# Designing a minibinder against the Hsp20-type chaperone of Salinarchaeum sp. Harcht-Bsk1

The target is an Hsp20-type molecular chaperone, a family known for holding on to partly unfolded proteins. The site used here is mostly exposed β-strand, and its difficulty is mixed chemistry. Greasy side chains (L56, V60, V83) sit among charged ones (E47, R49, E62, E81, R82), so a binder must cover the first without stranding the second. The binder is a 92-residue minibinder that meets this surface mainly with four strands.

Structures and binding effects alike are computed, the effects taken from how a structure prediction model scores each interface; nothing here is measured. Each design alters the parent sequence, meaning the best-scoring one so far, and its changes are carried forward only if it scores higher.

Target sequence: MGQPSGIDEPTAAGQPSVVVPPIDVYETADEVLIHVDTPGFEEDEIELRADEQTLLVTAVREQEPEEGRSPLLLERPTHLERVVQIPPGADVEGAKATHDDGVCTVTIPKTESRRRRTIAFQ

Starting binder sequence: MRLEPYLLEQEGQFYMMARLLREKGRIVAHRLLRIDADGEFSEERFDEAFERSLVISFAGLSEEEVRRLFERYREELREMYRRFVAEARARR

Predicted starting complex, target first:
Amino acid sequence: MGQPSGIDEPTAAGQPSVVVPPIDVYETADEVLIHVDTPGFEEDEIELRADEQTLLVTAVREQEPEEGRSPLLLERPTHLERVVQIPPGADVEGAKATHDDGVCTVTIPKTESRRRRTIAFQ
Amino acid sequence: MRLEPYLLEQEGQFYMMARLLREKGRIVAHRLLRIDADGEFSEERFDEAFERSLVISFAGLSEEEVRRLFERYREELREMYRRFVAEARARR
Repeated sequence: MGQPSGIDEPTAAGQPSVVVPPIDVYETADEVLIHVDTPGFEEDEIELRADEQTLLVTAVREQEPEEGRSPLLLERPTHLERVVQIPPGADVEGAKATHDDGVCTVTIPKTESRRRRTIAFQ
Repeated sequence: MRLEPYLLEQEGQFYMMARLLREKGRIVAHRLLRIDADGEFSEERFDEAFERSLVISFAGLSEEEVRRLFERYREELREMYRRFVAEARARR
């Protein structure tokens, strides 16, 4: 890595600035599911943005000092950043997200060409 | 405020991540621009990538406010994008 990711300065204990979280991507008949490991991050600390091709996941939290504690080693990330390619046929406007047990799940429905629909006369 | 752009590779695709920072390195925003797979640069390709870019806003700013802030840096971002397109091409 020639350039630092650079969002947060390393802590005195040498914590990495930005970590790329692991993901899983699944496709079902009706949707694309994306799981992103976000352990230790609350829902309001996670931001999700998508277009037709790309999901950007960012999670940022503060490592708050606690009185009476001197940090000797801080390895848990405070900044996650992941770009995920979205399979073709996904309808990003219909995407939804949940956060449970440290996993952020993004569900993206497939476009109408992959679904049954009723064609109406005007 | 200052820009901190960097070249990002994920799953064989290249992007420019541009971070906008205020004093003491506090993050204001991210802007993610896709770099085309063929490794070609033109001002038209930059303009399209910039307009279609994904933005994360922090520090209480709306997404729209942040997009307007990035407009102030459009020329600098174009120059960095051109360099990163060339760097991505060299890595392929």

## L32→A

L32 lies on the binder's strand 3 and packs against the target's L56 and V83. The change to alanine keeps the position nonpolar but removes most of the side chain.

Predicted binding is greatly reduced, and the model no longer places the binder with confidence. Alanine probably leaves too little greasy surface facing L56 and V83.

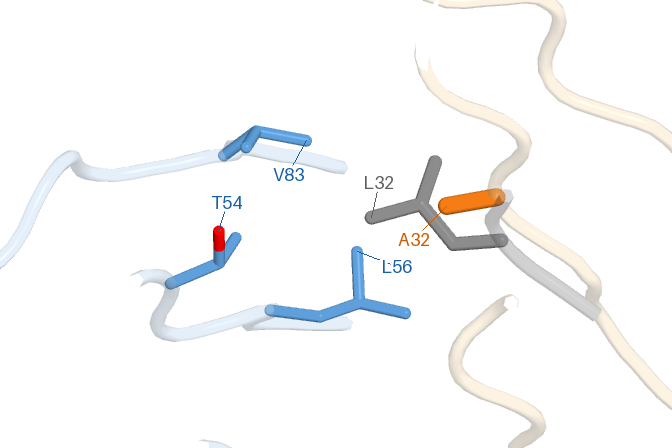
L32→A on the binder, with the old side chain gray, the new one orange and the target's T54, L56 and V83 blue. The close-ups each come from a single predicted structure, whose polar contacts are dashed; some don't hold up in repeat predictions, and the text doesn't count them.

## E11→D and L32→D

E11 sits in the loop between strands 1 and 2. Its side chain forms a salt bridge with the target's R82, and its backbone hydrogen-bonds to Q85. Aspartate keeps the charge on a shorter side chain. At position 32, the same residue puts a charge where leucine packs on L56 and V83.

This design scores far below the parent, with no reliable placement to read contacts from. A charge facing two nonpolar residues is a likely problem, but the two changes are not separated.

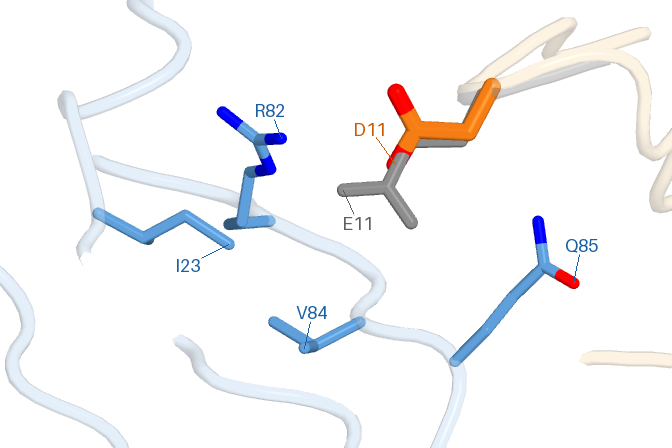
E11→D laid onto the earlier design's pose, near the target's I23, R82, V84 and Q85.

## E11→I and I56→A

Here E11 gives up its charge for a greasy side chain. On strand 4, I56, which packs on the target's E47, R49 and L56, shrinks to alanine.

Predicted binding is again much reduced, and the pose is uncertain. Isoleucine cannot pair with R82, and alanine covers less surface; either loss could contribute.

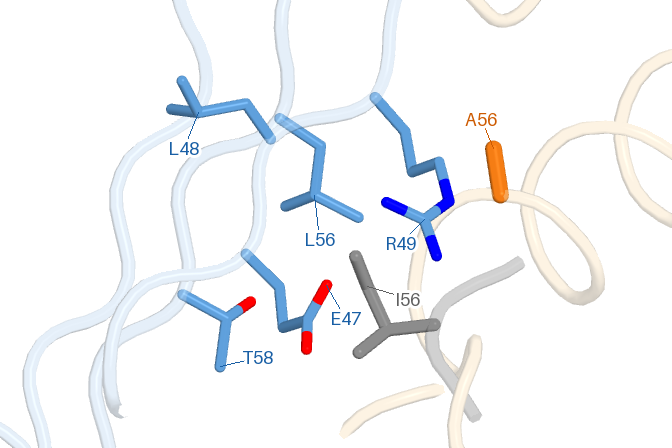
I56→A laid onto the earlier design's pose, near the target's E47, L48, R49, L56 and T58.

## E4→R

E4, at the start of strand 1, makes only marginal contact with the target's G6. Arginine reverses its charge.

Predicted binding is improved, and R4 joins the parent sequence. R4 itself makes no lasting contact with the target. Elsewhere, the side chain of Q10 now hydrogen-bonds to the backbone of V83, and R26 forms a salt bridge with E62. How a change at position 4 brings these about is not evident from the contacts.

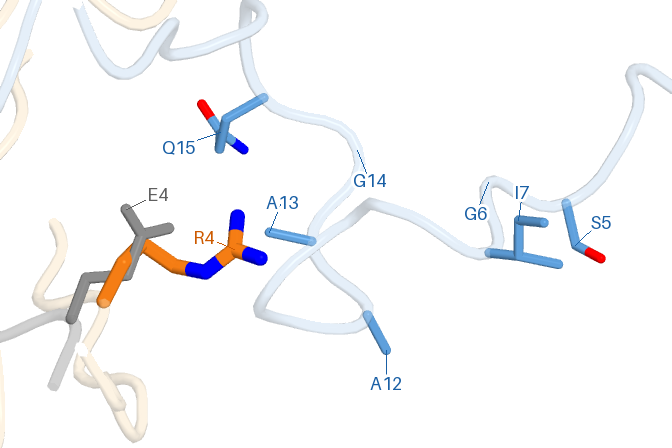
E4→R on the binder, near the target's S5, G6, I7, A12, A13, G14 and Q15.

## R4→L and L32→A

R4 has no steady partner on the target, and leucine removes its charge. L32 still packs on L56 and V83, and is again cut back to alanine.

The design scores far below the parent. A32 retains only a faint contact with L56, and M17 moves its packing from L56 to V83. New packing by Y6 on E81 and by R26 on E62 does not compensate. The thinner cover over L56 is the likeliest weakness, consistent with L32→A on its own.

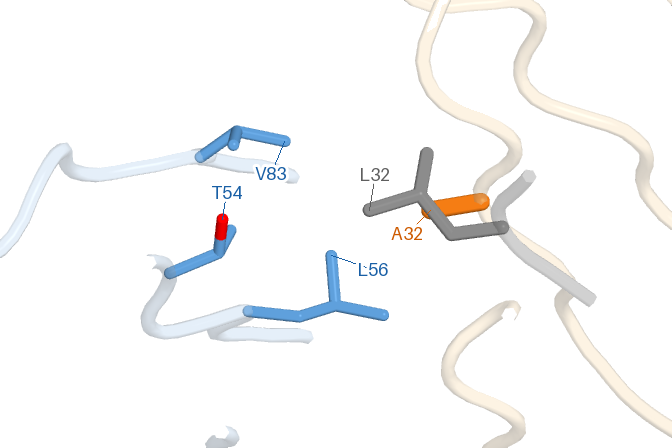
L32→A in the design that also carries R4→L, with the target's T54, L56 and V83.

## Y15→Q and R26→E

Y15, on strand 2, packs on the target's V83; glutamine replaces its aromatic ring with a polar chain. R26, on strand 3, holds a salt bridge with E62, and glutamate reverses its charge.

Predicted binding falls sharply. Q15 only grazes V83 and Q85, and E26 has no steady contact, while F58 gains packing on T58. Like charges at E26 and E62 should repel, and glutamine is a poor substitute for a ring over valine, but the shares of the two are unknown.

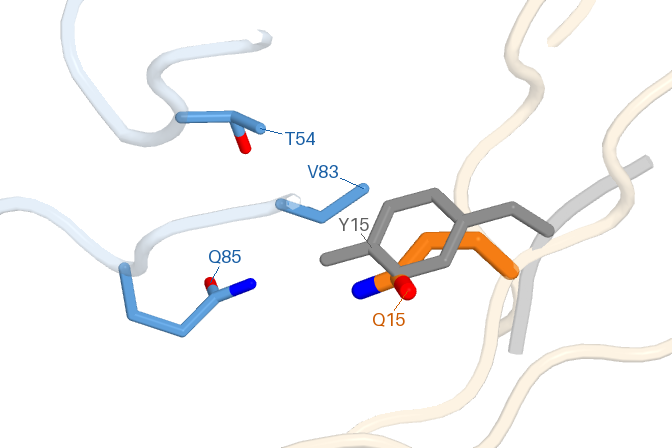
Y15→Q on the binder, with the target's T54, V83 and Q85.

## R2→V and R52→V

Both changes swap a charged arginine for a small greasy valine at the margin of the interface. R2, on strand 1, has no steady target contact, and R52, on helix 1, only brushes D51.

The design scores far below the parent, and its placement is not trustworthy. So little contact is at stake that the interface does not explain the size of the drop.

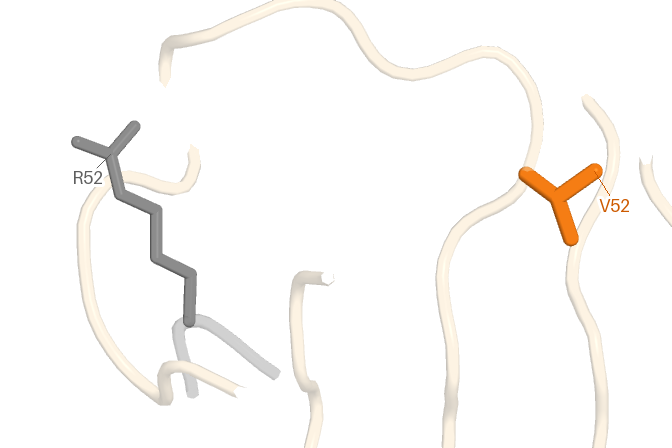
R52→V laid onto the earlier design's pose, where no target residue is close enough to be drawn.

## H30→Y and F58→P

H30, on strand 3, lightly touches the target's T58, H79 and E81; tyrosine offers a larger ring and a hydroxyl. F58, in the loop after strand 4, packs on V60, and proline replaces its ring with a compact, rigid residue.

Predicted binding is improved, and both changes carry forward. Y30 packs on T58 and E81 and hydrogen-bonds to E81, while P58 still covers V60. The pose shifts: Q10 gains a backbone hydrogen bond to Q85, and M17 loses its packing on L56 and E81. Tyrosine suits a spot that mixes nonpolar and acidic surface, though the pair is tested only together.

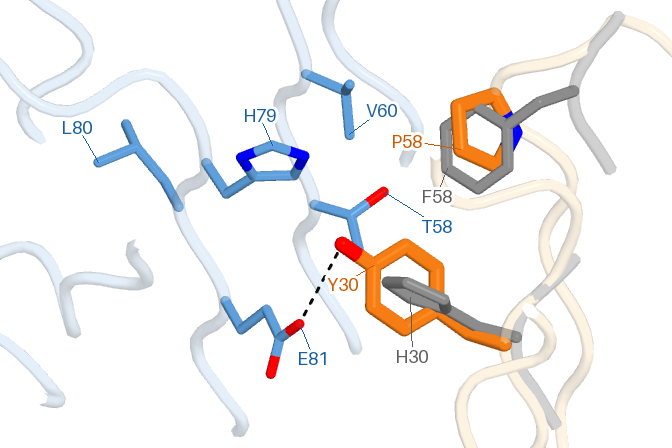
H30→Y and F58→P on the binder, with the target's T58, V60, H79, L80 and E81.

## L8→M and L32→N

L8, on strand 1, packs on V83, and methionine is a longer, more flexible nonpolar replacement. L32 packs on L56 and V83, and asparagine makes it polar.

This design scores above the parent and replaces it. M8 reaches E81 as well as V83, N32 keeps L56 but loses V83, and M17 regains L56. The added packing from M8 and M17 may offset what position 32 gives up; the result does not show that asparagine is better there.

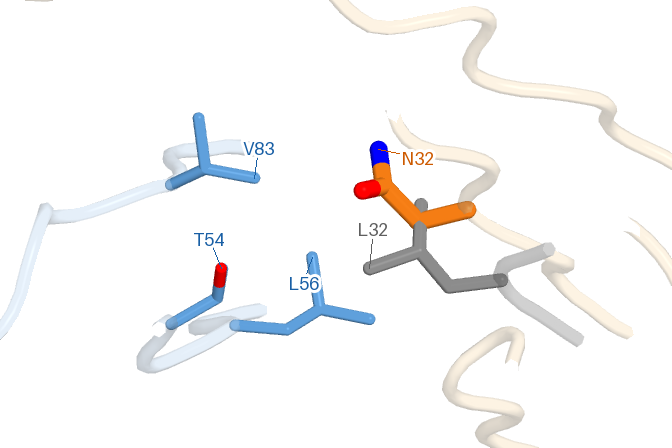
L32→N in the design that also carries L8→M, with the target's T54, L56 and V83.

## E11→H, R19→F, R26→G and F84→Y

Three of these positions hold salt bridges: E11 with R82, R19 on strand 2 with E81, and R26 with E62. Histidine, phenylalanine and glycine replace them. F84, on helix 2, has no steady target contact and gains a hydroxyl.

Predicted binding is far lower, without a confident pose. Giving up three charge pairs at once is a plausible cause, though no single change can be blamed.

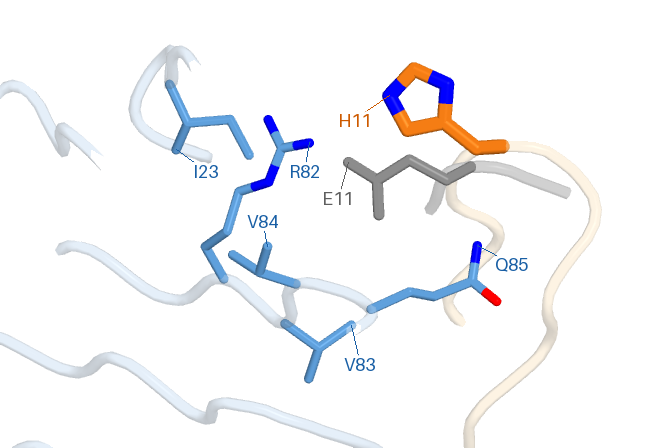
E11→H laid onto the earlier design's pose, near the target's I23, R82, V83, V84 and Q85.

## M8→L and Y30→S

M8 packs on E81 and V83, and leucine restores the starting residue. Y30 packs on T58 and E81 and hydrogen-bonds to E81; serine keeps a hydroxyl but loses the ring.

The design ranks far below the parent, and the model cannot settle its placement. Serine is probably too small to cover what tyrosine covers, though M8→L may also matter.

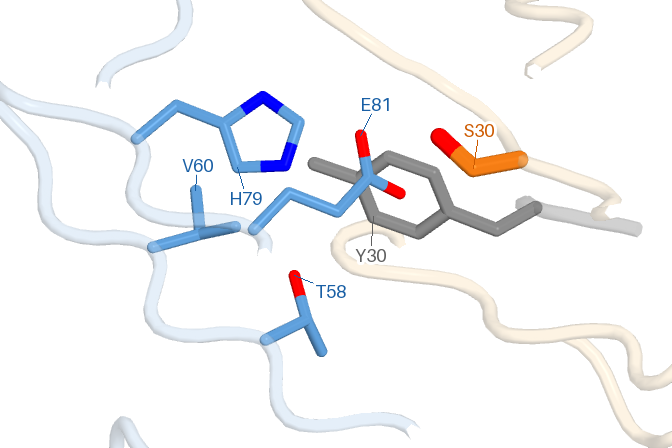
Y30→S in the design that also carries M8→L, with the target's T58, V60, H79 and E81.

## P5→A, Y30→S, N32→A and I56→V

P5, on strand 1, has no steady target contact. Y30 has the contacts just described, N32 packs on L56, and I56 packs on E47, R49, L56 and T58. All four side chains become smaller or simpler.

Predicted binding is reduced, though less drastically than in most of the weaker designs so far. S30 keeps the hydrogen bond to E81 but not the packing, while A32 and V56 hold their contacts. The pose shifts, and E11 loses both its salt bridge with R82 and its backbone bond to Q85, which may account for much of the decline.

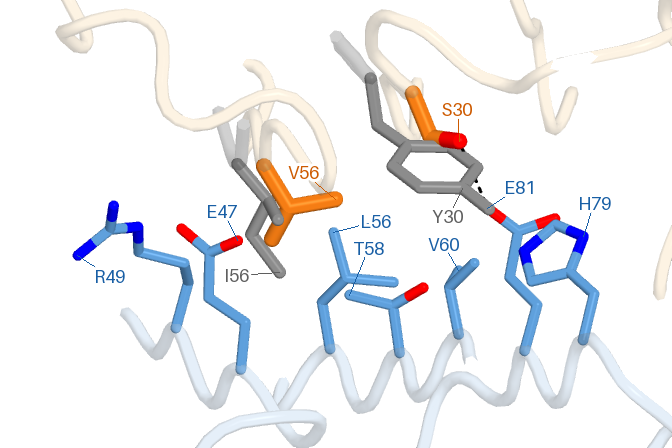
I56→V and Y30→S on the binder, with the target's E47, R49, L56, T58, V60, H79 and E81.

## P58→F

P58 packs on V60. This single change returns the starting phenylalanine to the loop.

The design scores far below the parent, even though F58 packs on both E47 and V60. The losses lie elsewhere: Q10 no longer packs on V83, and the salt bridge between R19 and E81 is gone. The ring may fit poorly alongside the rest of this particular parent.

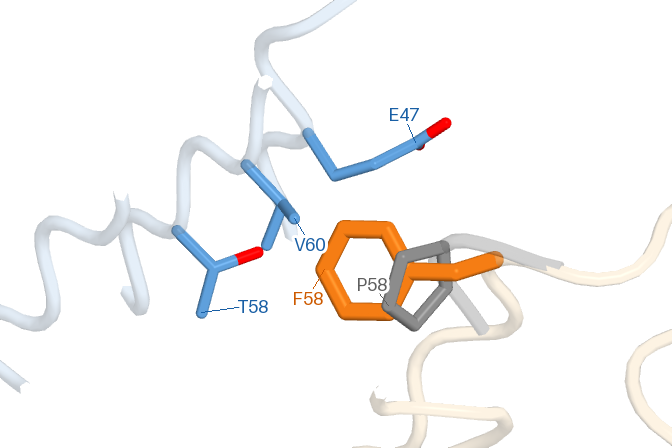
P58→F on the binder, with the target's E47, T58 and V60.

## N32→Q and F84→I

N32 packs on L56, and glutamine extends the same polar group. F84 remains without steady target contact, and isoleucine replaces its ring.

Predicted binding drops steeply, with no dependable pose. A longer polar chain still offers L56 little greasy surface, but the effect of F84→I is not isolated.

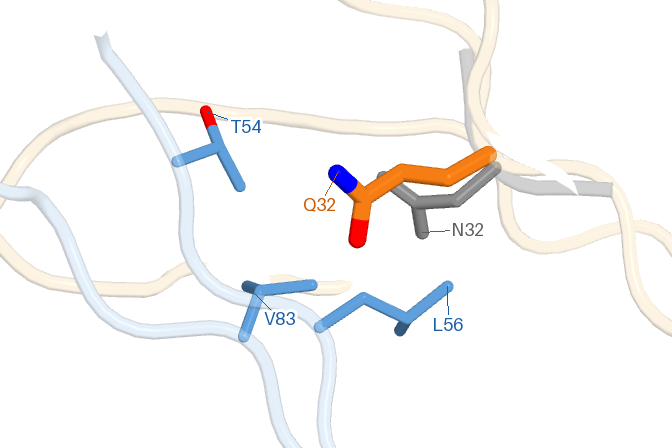
N32→Q laid onto the earlier design's pose, near the target's T54, L56 and V83.

## E11→K and Y30→H

Lysine reverses the charge of E11, which pairs with R82. Histidine restores the starting residue at position 30, in place of the tyrosine that packs on T58 and E81 and bonds to E81.

The result is far below the parent, and the pose is unreliable. Lysine facing R82 sets like charges against each other, a likely but unseparated cause.

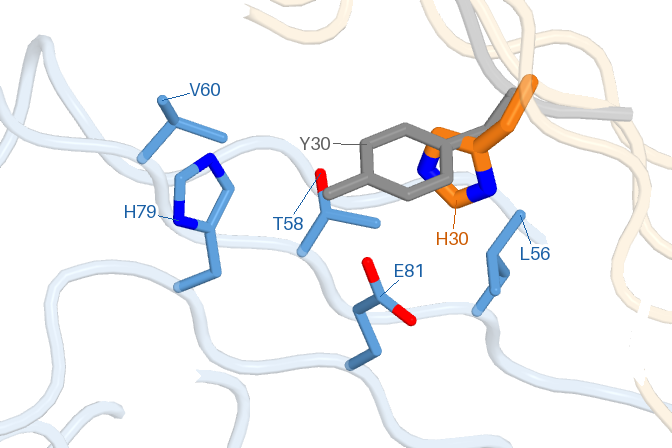
Y30→H laid onto the earlier design's pose, near the target's L56, T58, V60, H79 and E81.

## E11→P, Y15→F, M17→F and S57→M

Proline removes the charge of E11. Y15, which packs on V83, loses only its hydroxyl. M17, on strand 2, packs on L56 and becomes aromatic, while S57, on strand 4, barely meets E47 and becomes long and greasy.

Predicted binding is much reduced, and no pose is convincing. Proline can neither pair with R82 nor donate a backbone hydrogen bond, but three other changes accompany it.

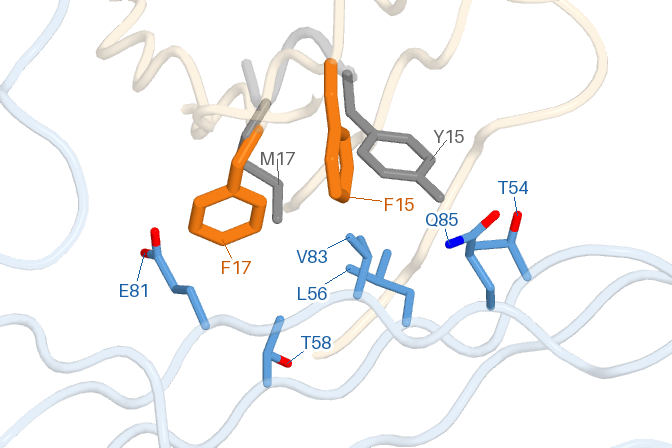
M17→F and Y15→F laid onto the earlier design's pose, near the target's T54, L56, T58, E81, V83 and Q85.

## Q13→K, N32→L, I56→V and P58→F

Q13, on strand 2, packs on Q85, and lysine adds a charge. N32 packs on L56 and returns to leucine. I56, over E47, R49, L56 and T58, loses one carbon as valine. P58, on V60, returns to phenylalanine.

This design scores above the parent, and all four changes are kept. K13 still packs on Q85, L32 covers both L56 and V83, and V56 keeps all but T58. F58 now spans E47, T58, A59 and V60, and I27 adds packing on V60, while M17 lets go of L56. Broader nonpolar cover is the probable gain. F58 fares badly alone in the previous parent, so its value seems to depend on its neighbors.

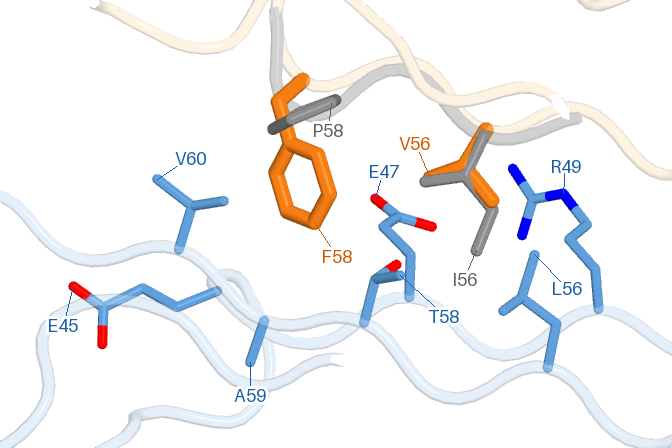
I56→V and P58→F on the binder, with the target's E45, E47, R49, L56, T58, A59 and V60.

## Y30→R and R34→P

Y30 packs on T58 and E81 and hydrogen-bonds to E81; arginine trades the ring for a positive charge. R34, on strand 3, packs on Q53 and hydrogen-bonds to T54, and proline removes that long polar chain.

Predicted binding is far lower. R30 keeps the packing and forms a salt bridge with E81, but P34 has no steady contact, and I27 loses V60. The empty place at position 34 is the clearest deficit, although the changes come as a pair.

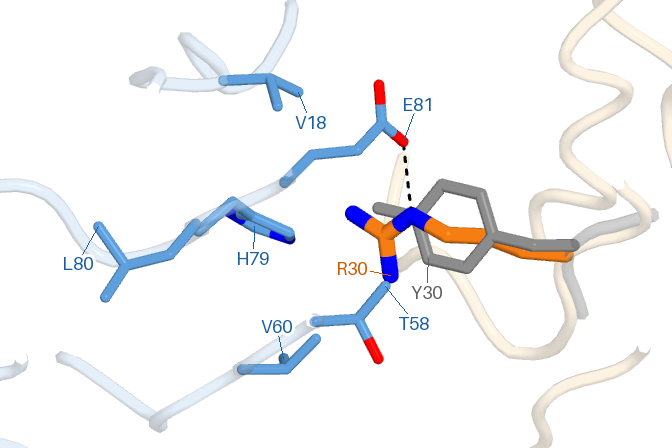
Y30→R on the binder, with the target's V18, T58, V60, H79, L80 and E81.

## The best design

The highest-scoring design is the one that brings in K13, L32, V56 and F58. It differs from the starting binder by E4→R, L8→M, Q13→K, H30→Y and I56→V, and its predicted binding is far better.

Best binder sequence: MRLRPYLMEQEGKFYMMARLLREKGRIVAYRLLRIDADGEFSEERFDEAFERSLVVSFAGLSEEEVRRLFERYREELREMYRRFVAEARARR

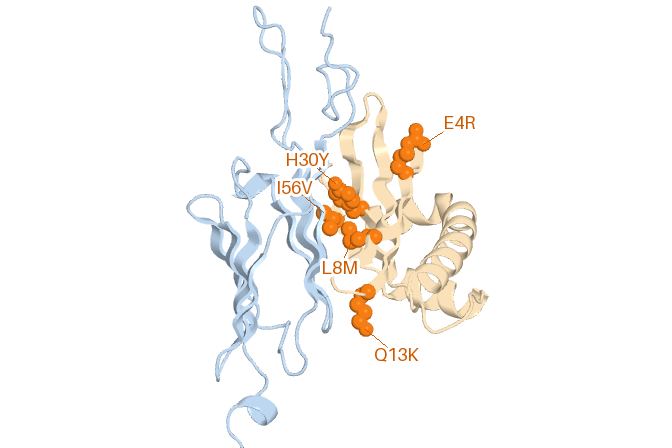
The whole complex, with the target pale blue, the binder pale orange and the side chains that differ from the start shown as orange spheres.

## What this target wants from a binder

The predictions favor a greasy center with charges matched around it. Position 32 should carry a leucine over L56 and V83: alanine fails there even as a lone change, and asparagine appears in an improved design only alongside L8→M. M8 and Y15 add nonpolar cover on V83. Position 56 suits a branched nonpolar side chain, with valine and isoleucine both workable and alanine doubtful.

Around that center, the charges need partners. An acid at position 11 should face R82, and every replacement tried there, even aspartate, scores far lower, though always in company. Arginines at 19 and 26 answer E81 and E62, and R34 serves Q53 and T54. Tyrosine looks best at position 30, where it combines packing with a hydrogen bond to E81; serine, histidine and arginine all appear in weaker designs, never alone.

Position 58 depends on context, since phenylalanine covers the most surface but helps only in some surroundings. Arginine at position 4 is favored on its own evidence, without a contact that explains it. What to avoid is clearer: small or charged residues over L56 and V83, reversed charges opposite R82 or E62, and the assumption that positions with little contact, such as R2 and R52, are free to change.